Designing a minibinder against a Methanolobus nuclease domain

The target is the Phage-Barnase-EndoU-ColicinE5/D-RelE like nuclease 3 domain-containing protein from Methanolobus.

Target sequence: MKDMDIYTFGKILSEIKIDDIEESDHFIDRDRVRLRMGIENLYVFINRNTPVAILKQSTGKFKVMYEYSKEYDLSIVFSVKQRNPLKLILVTCFKEYSKERIR

Starting binder: DLERAVYNFVSYLAKSGNPKAEELGKKVKKMAESGKYSAREIFNFIRKELKKIGLDSEEVLQNIAYQFGVKLDENQ

In silico complex, binder last:
């Protein structure tokens, strides 16, 4: 399978449907409670906003950063499970300082 | 487009801590507002300017290319 770059992932994300996203156990058990945000809330957020940064963490794994406030981004980590049909795993979600956009 | 790309570009670099990156953001905004340049032309200008200030890593350039809707040319 061809190694996916940031541009390709960004395009995939812009066309994502909620049914294409599978929640990880970590997100279900930890992040939903901590952030008080479920997959429906995150999907609306993703659908209404364009990422300010996308960082490739490893093959098929991307951290997507959205401007949340002046000091903080909302960061969502996705893992690409498969492309045909598309399935993304929502690995984790958290807020972090905006300075993490460029490393 | 182009307006969204420039907004995201400026936001992306806002936390670099480099005043030359801030100056570049202002110049790119003026280039876009002029209506005289394509997204590709503005991206090429950004790449040259980032090289001068040492902010032209592949990850940075890929993010900016994504923002402007252009592919990074591997032959350059």
């Amino acid at each position: 399978m061809k190694d996916m770059d940031i541009y390709t992932f960004g395009k995939i994300l812009s066309e994502i449907k909620i049914d294409d996203i599978e929640e990880s156990d970590h997100f279900i058990d930890r992040d939903r409670v901590r952030l008080r945000m479920g997959i429906e809330n995150l999907y609306v957020f993703i659908n209404r906003n364009t990422p300010v940064a996308i960082l490739k963490q490893s093959t098929g794994k991307f951290k997507v950063m959205y401007e949340y406030s002046k000091e903080y981004d909302l960061s969502i980590v996705f893992s690409v499970k498969q492309r045909n049909p598309l399935k993304l795993i929502l690995v984790t979600c958290f807020k972090e300082y905006s300075k993490e956009r460029i490393r | 487009d182009l307006e969204r790309a420039v907004y995201n570009f400026v936001s992306y670099l806002a936390k670099s801590g480099n005043p030359k990156a801030e100056e570049l953001g202002k110049k790119v905004k003026k280039m876009a507002e002029s209506g005289k340049y394509s997204a590709r032309e503005i991206f090429n200008f950004i790449r040259k300017e980032l090289k001068k200030i040492g902010l032209d890593s592949e990850e940075v350039l890929q993010n900016i290319a994504y923002q402007f809707g252009v592919k990074l040319d591997e032959n350059q």

All structures and binding effects here are computed rather than measured.

1. What do R4I and K15D do to the starting binder, our first reference? Binder R4 grazes target T50, while K15 packs against target S98 and hydrogen-bonds to the K70 backbone. Prediction: The pair is strongly deleterious, and no reliable pose emerges. Both replacements remove positive charge, and aspartate is probably too short to reach lysine's partners.

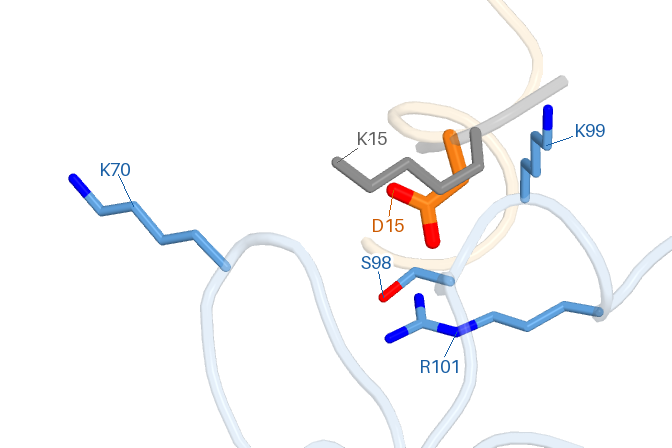
K15D overlaid on the reference pose near target K70 and S98, with the old side chain gray, the new one orange and target residues blue. Dashes in these pictures mark polar contacts in a single prediction; the description keeps to bonds found in a majority of the models.

2. How does a design with S11F, Y12I and E59D fare? Binder S11 makes a backbone hydrogen bond with target R101, Y12 rests on A53, R101 and I102, and E59 contacts L55 and forms a salt bridge with R103. Prediction: Binding is severely impaired, with no dependable pose. Shorter side chains at 12 and 59 may fall short of their partners.

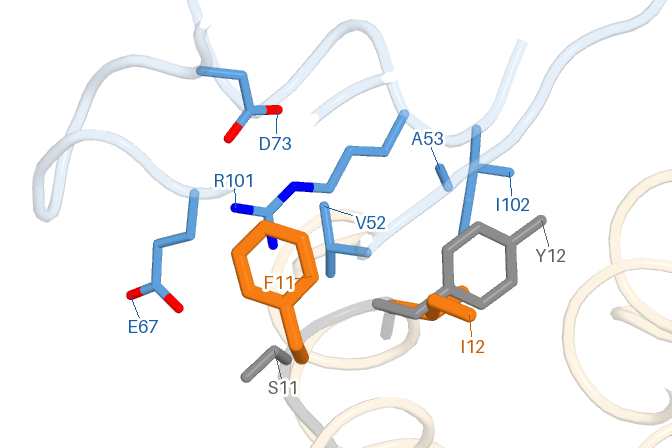
S11F and Y12I overlaid on the reference pose, near target A53, R101 and I102.

3. What about N8Q, S11N and K15E? Binder N8 lightly brushes target T50, P51 and V52, S11 bonds to R101, and K15 meets K70 and S98. Prediction: These are expected to hurt badly, leaving the placement uncertain. Charge reversal at 15 is again a suspect, though it is not tested alone.

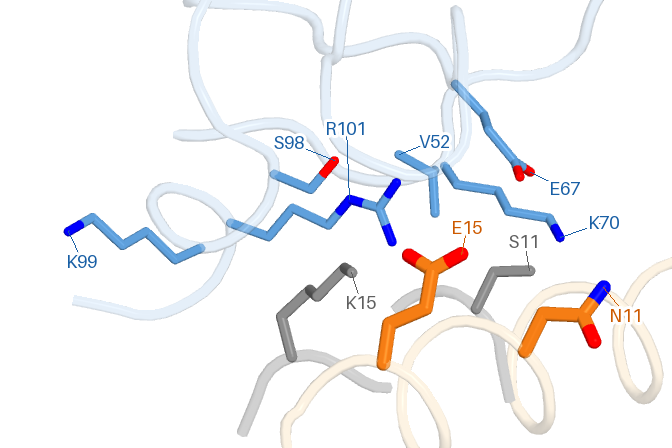
K15E and S11N overlaid on the reference pose, near target K70, S98 and R101.

4. Suppose we make Y12A, K15A and N63Q? Binder Y12 covers target A53, R101 and I102, K15 reaches K70 and S98, and N63 hydrogen-bonds to the I54 backbone. Prediction: The effect is highly deleterious, and no convincing complex forms. The alanines likely strip away contact surface, while glutamine's extra carbon could misplace the amide.

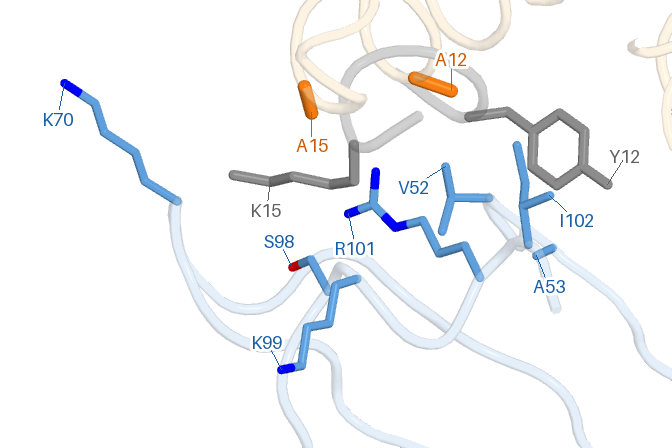
Y12A and K15A overlaid on the reference pose, near target A53, K70 and I102.

5. How do the aromatic replacements Q62F, Y66W and K71Y compare? Binder Q62 lies against target I6, Y66 against target Y7, G10 and I54, and K71 against that same Y7. Prediction: They greatly impair binding, and the pose is unresolved. Glycine lets a ring lie close to the target helix, but three bulkier residues may crowd this surface.

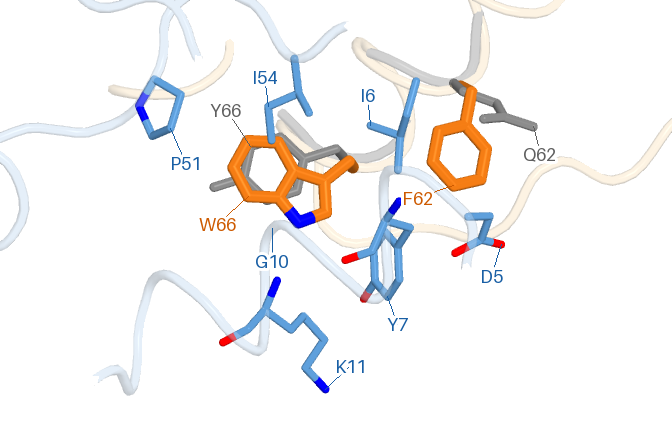
Y66W and Q62F overlaid on the reference pose, near target I6, Y7, G10 and I54.

6. What follows from S11R and V70Y? Binder S11 has its backbone hydrogen bond with target R101, and V70 just grazes target Y7. Prediction: The pair is beneficial, and this design becomes the reference. R11 packs on target V52 and E67, forms salt bridges with E67 and D73, and hydrogen-bonds to the S69 and Y72 backbones. Binder K15 trades its K70 bond and S98 packing for target M65 and a salt bridge with D73. Binder N8 gains packing on V52, while Y12 loses R101. Since Y70 still only grazes the target, the likelier cause is arginine, whose long, positive side chain suits the acidic patch.

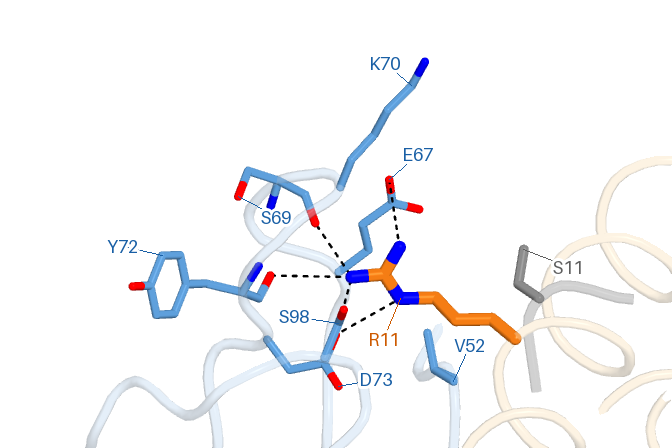
S11R among target V52, E67, S69, Y72 and D73.

7. Where do R11F, Y12I and N63V take this reference? Binder R11 bridges target E67 and D73, Y12 packs on A53 and I102, and N63 touches I54 and bonds to its backbone. Prediction: Binding is expected to suffer greatly, and no pose is trustworthy. Phenylalanine and valine cannot supply the side-chain salt bridges and hydrogen bonds they displace.

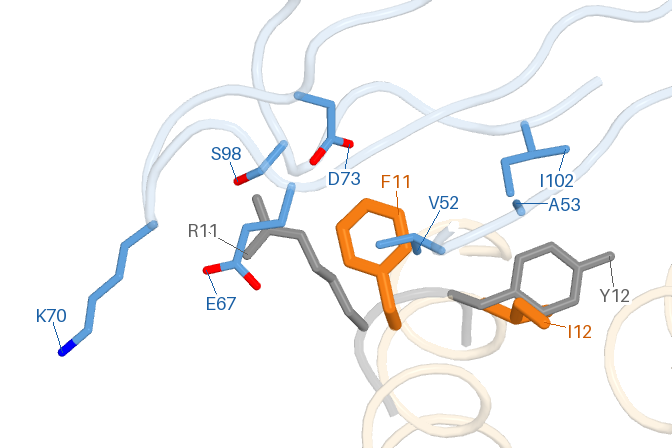
R11F and Y12I overlaid on the reference pose, near target A53, E67, D73 and I102.

8. What happens with N8I and Q67M? Binder N8 packs on target V52 and hydrogen-bonds to the P51 backbone, and Q67 bonds to the backbones of both. Prediction: The pair is strongly deleterious, with no settled binding mode. Although proline and valine are hydrophobic, their exposed backbone probably needs polar partners.

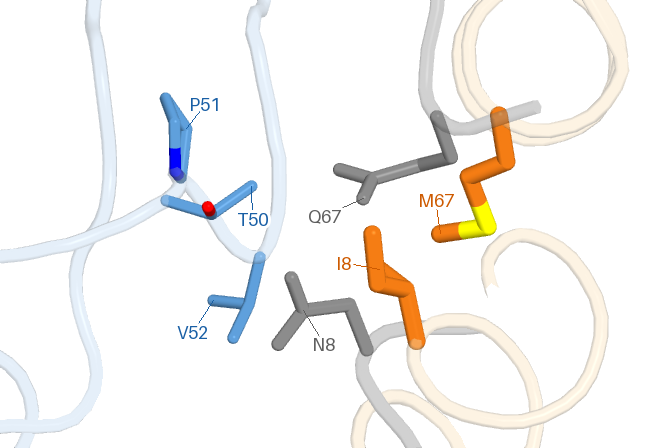
N8I and Q67M beside target T50, P51 and V52.

9. And R4A, N8D and Q62G? Binder R4 packs on target T50, N8 meets P51 and V52, and Q62 contacts I6 and hydrogen-bonds to the backbone of target Y7. Prediction: Together they hurt considerably, and the binder cannot be placed reliably. Aspartate lacks asparagine's hydrogen-bond donor, while glycine removes a side chain and may loosen the binder's fourth helix.

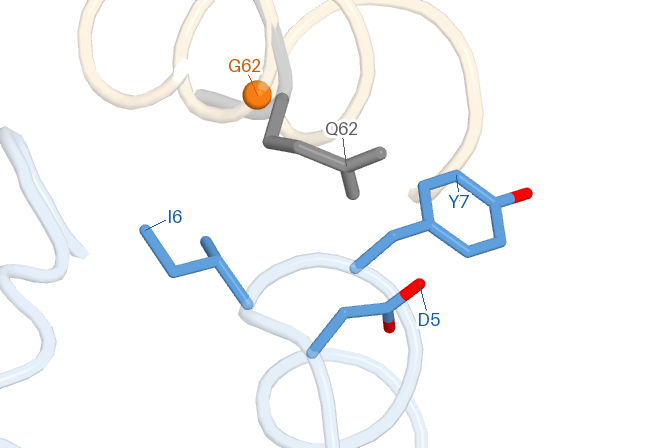
Q62G overlaid on the reference pose, near target D5, I6 and Y7.

10. What is the effect of R11A with Y66W? Binder R11 engages target E67 and D73, and Y66 sits on G10, P51 and I54. Prediction: Binding is sharply impaired, without a credible pose. Alanine gives up the salt bridges and tryptophan may be too wide, so either could be responsible.

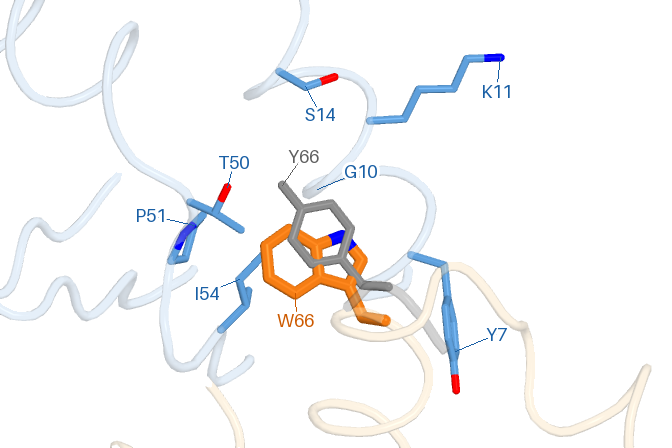
Y66W near target G10, P51 and I54.

11. How do two leucines, E59L and A65L, perform? Binder E59 packs on target I6 and L55, and A65 on target Y7. Prediction: This design is expected to bind far less well, and its pose is doubtful. Leucine may crowd position 65. It looks compatible with the hydrophobic neighbors of 59, so the contacts offer no clear explanation there.

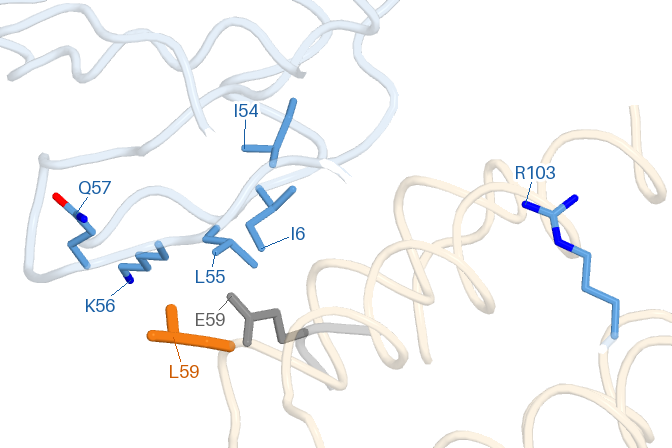
E59L near target I6, L55 and R103.

12. What do A65S, Y66F and Y70F bring? Binder A65 packs on target Y7, Y66 lies over G10, P51 and I54, and Y70 skims target Y7. Prediction: The combination improves binding and is carried forward as the reference. F66 keeps the ring's contacts and adds target T50, while S65 and F70 only brush target Y7. Binder K15 loses a backbone hydrogen bond with I102, and N63 its packing on I54. Shedding the hydroxyl may seat ring 66 better on a largely nonpolar patch, but no replacement is isolated.

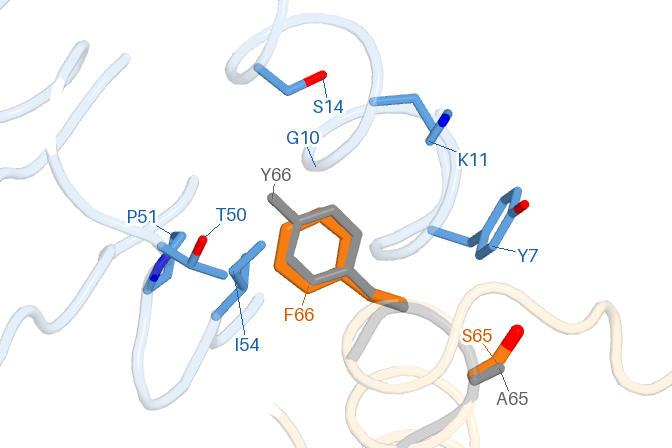
Y66F and A65S near target Y7, G10, T50, P51 and I54.

13. What should we expect from S65F and K71M? Binder S65 brushes target Y7, and K71 packs against it. Prediction: The pair is very deleterious, and no reliable complex results. As with leucine, a large residue at 65 may not fit, though losing the charge at 71 could also matter.

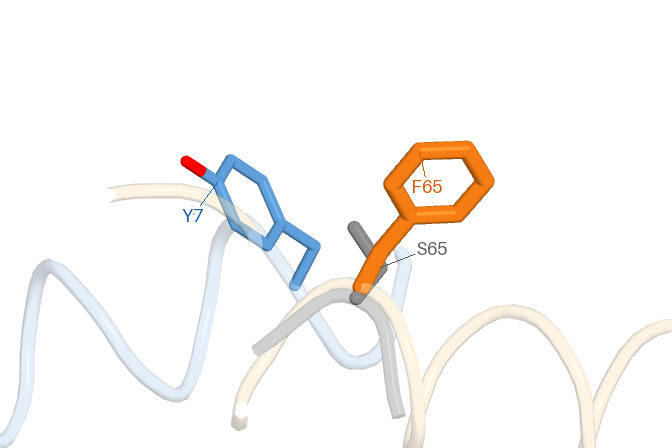
S65F beside target Y7.

14. How does the reference respond to Q62R, N63W and Q67V? Binder Q62 contacts target D5 and I6 and hydrogen-bonds to the target's Y7 backbone, while N63 and Q67 bond to the I54 and P51 backbones, respectively. Prediction: The replacements hurt severely, leaving the pose undetermined. Three amides disappear, and their successors probably cannot reproduce the same hydrogen bonds.

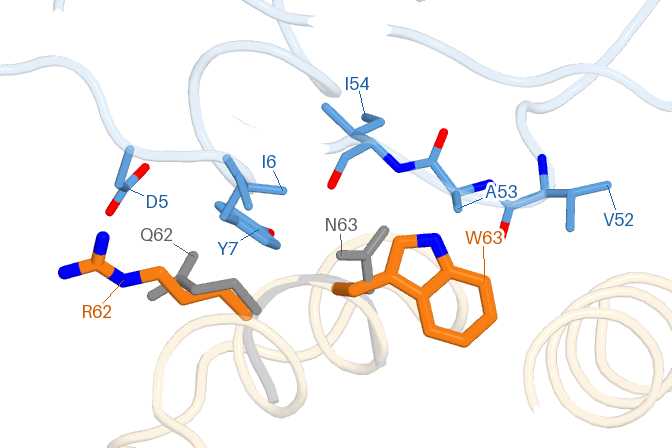
Q62R and N63W overlaid on the reference pose, near target D5, I6, Y7 and I54.

15. What comes of R11K, K15N and Q62H? Binder R11 bridges target E67 and D73, K15 pairs with D73, packs on M65 and I102 and bonds to the S98 backbone, and Q62 meets target D5, I6 and Y7. Prediction: Binding is greatly impaired. K11 keeps the V52 and E67 contacts and gains a backbone bond with R101, but loses D73, S69 and Y72. N15 retains only the S98 bond, and H62 only I6. Binder L13 picks up target I102, while N8 loses V52. Neither 11 nor 15 now pairs with D73, and lysine apparently cannot match arginine's spread of hydrogen bonds.

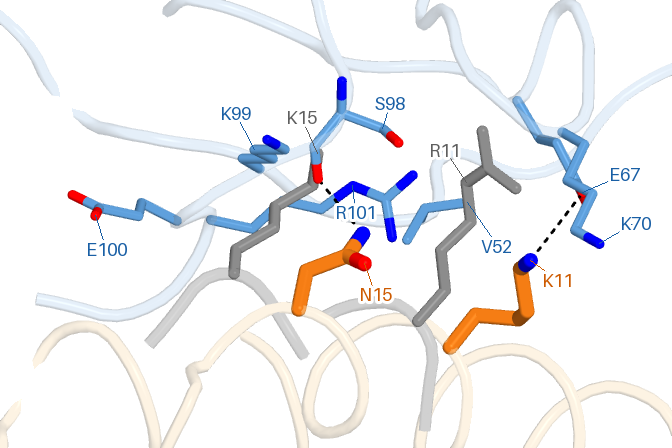
R11K and K15N near target V52, E67, S98 and R101.

16. What about Y12Q, E59H and S65Q? Binder Y12 packs on target A53 and I102, E59 on I6 and L55, and S65 grazes target Y7. Prediction: The set is strongly deleterious, with no dependable placement. Glutamine may be a poor substitute for the ring at 12 and too large at 65.

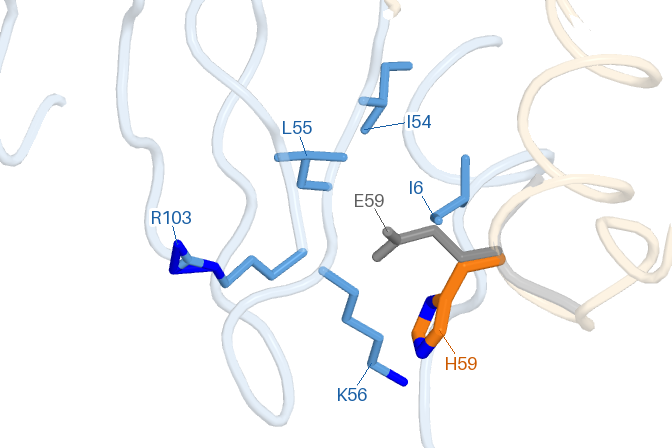
E59H overlaid on the reference pose, near target I6, L55 and R103.

17. What do K15Y and F70G do? Binder K15 engages target M65, D73, S98 and I102, while F70 skims target Y7. Prediction: They are expected to hurt a great deal. Y15 instead packs on target K70 and bonds to its backbone, and G70 still grazes target Y7. Binder R11 and Y12 gain contacts with R101, and E59 a salt bridge with R103. However, binder Y7 loses packing on E67, N8 loses V52, and R11 its S69 bond. The missing charge at 15 plausibly shifts the interface, though glycine may contribute.

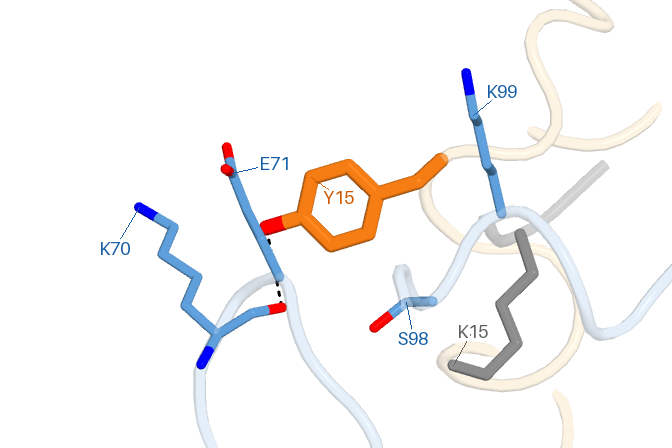
K15Y with the old binder overlaid on the new pose, near target K70 and S98.

The best overall is design 12, which differs from the start by S11R, A65S, Y66F and V70F. It is predicted to bind far better than the start, with a confidently modelled interface.

Final binder: DLERAVYNFVRYLAKSGNPKAEELGKKVKKMAESGKYSAREIFNFIRKELKKIGLDSEEVLQNISFQFGFKLDENQ

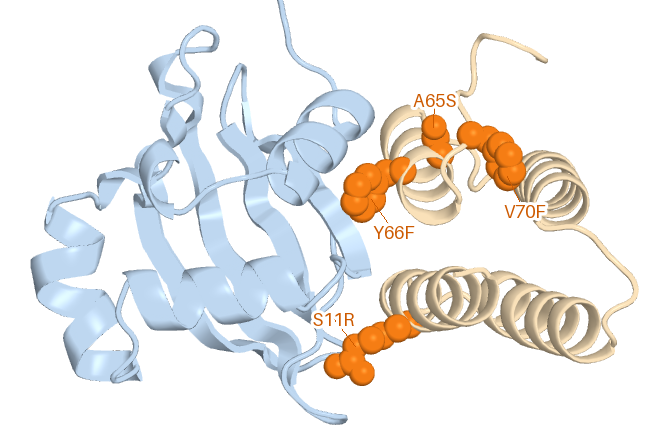
The final complex, with the target pale blue, the binder pale orange and side chains that differ from the start as orange spheres.

What does this target want? Because replacements always come in groups, each preference is an inference. On the binder's first helix, the predictions favor arginine at 11 and lysine at 15 facing target E67 and D73, with Y7 also bonding to E67. They favor tyrosine at 12 over target A53 and I102, and asparagine at 8 against V52.

On the fourth helix, they favor phenylalanine at 66 over target G10, T50, P51 and I54, and a small residue at 65. Amides at 62, 63 and 67 supply hydrogen bonds to the target backbone, while binder R4, E59 and K71 add packing. The predictions argue against removing positive charge at 11 or 15, substituting lysine at 11, exchanging the amides for hydrophobic residues, and placing bulk at 65 or tryptophan at 66.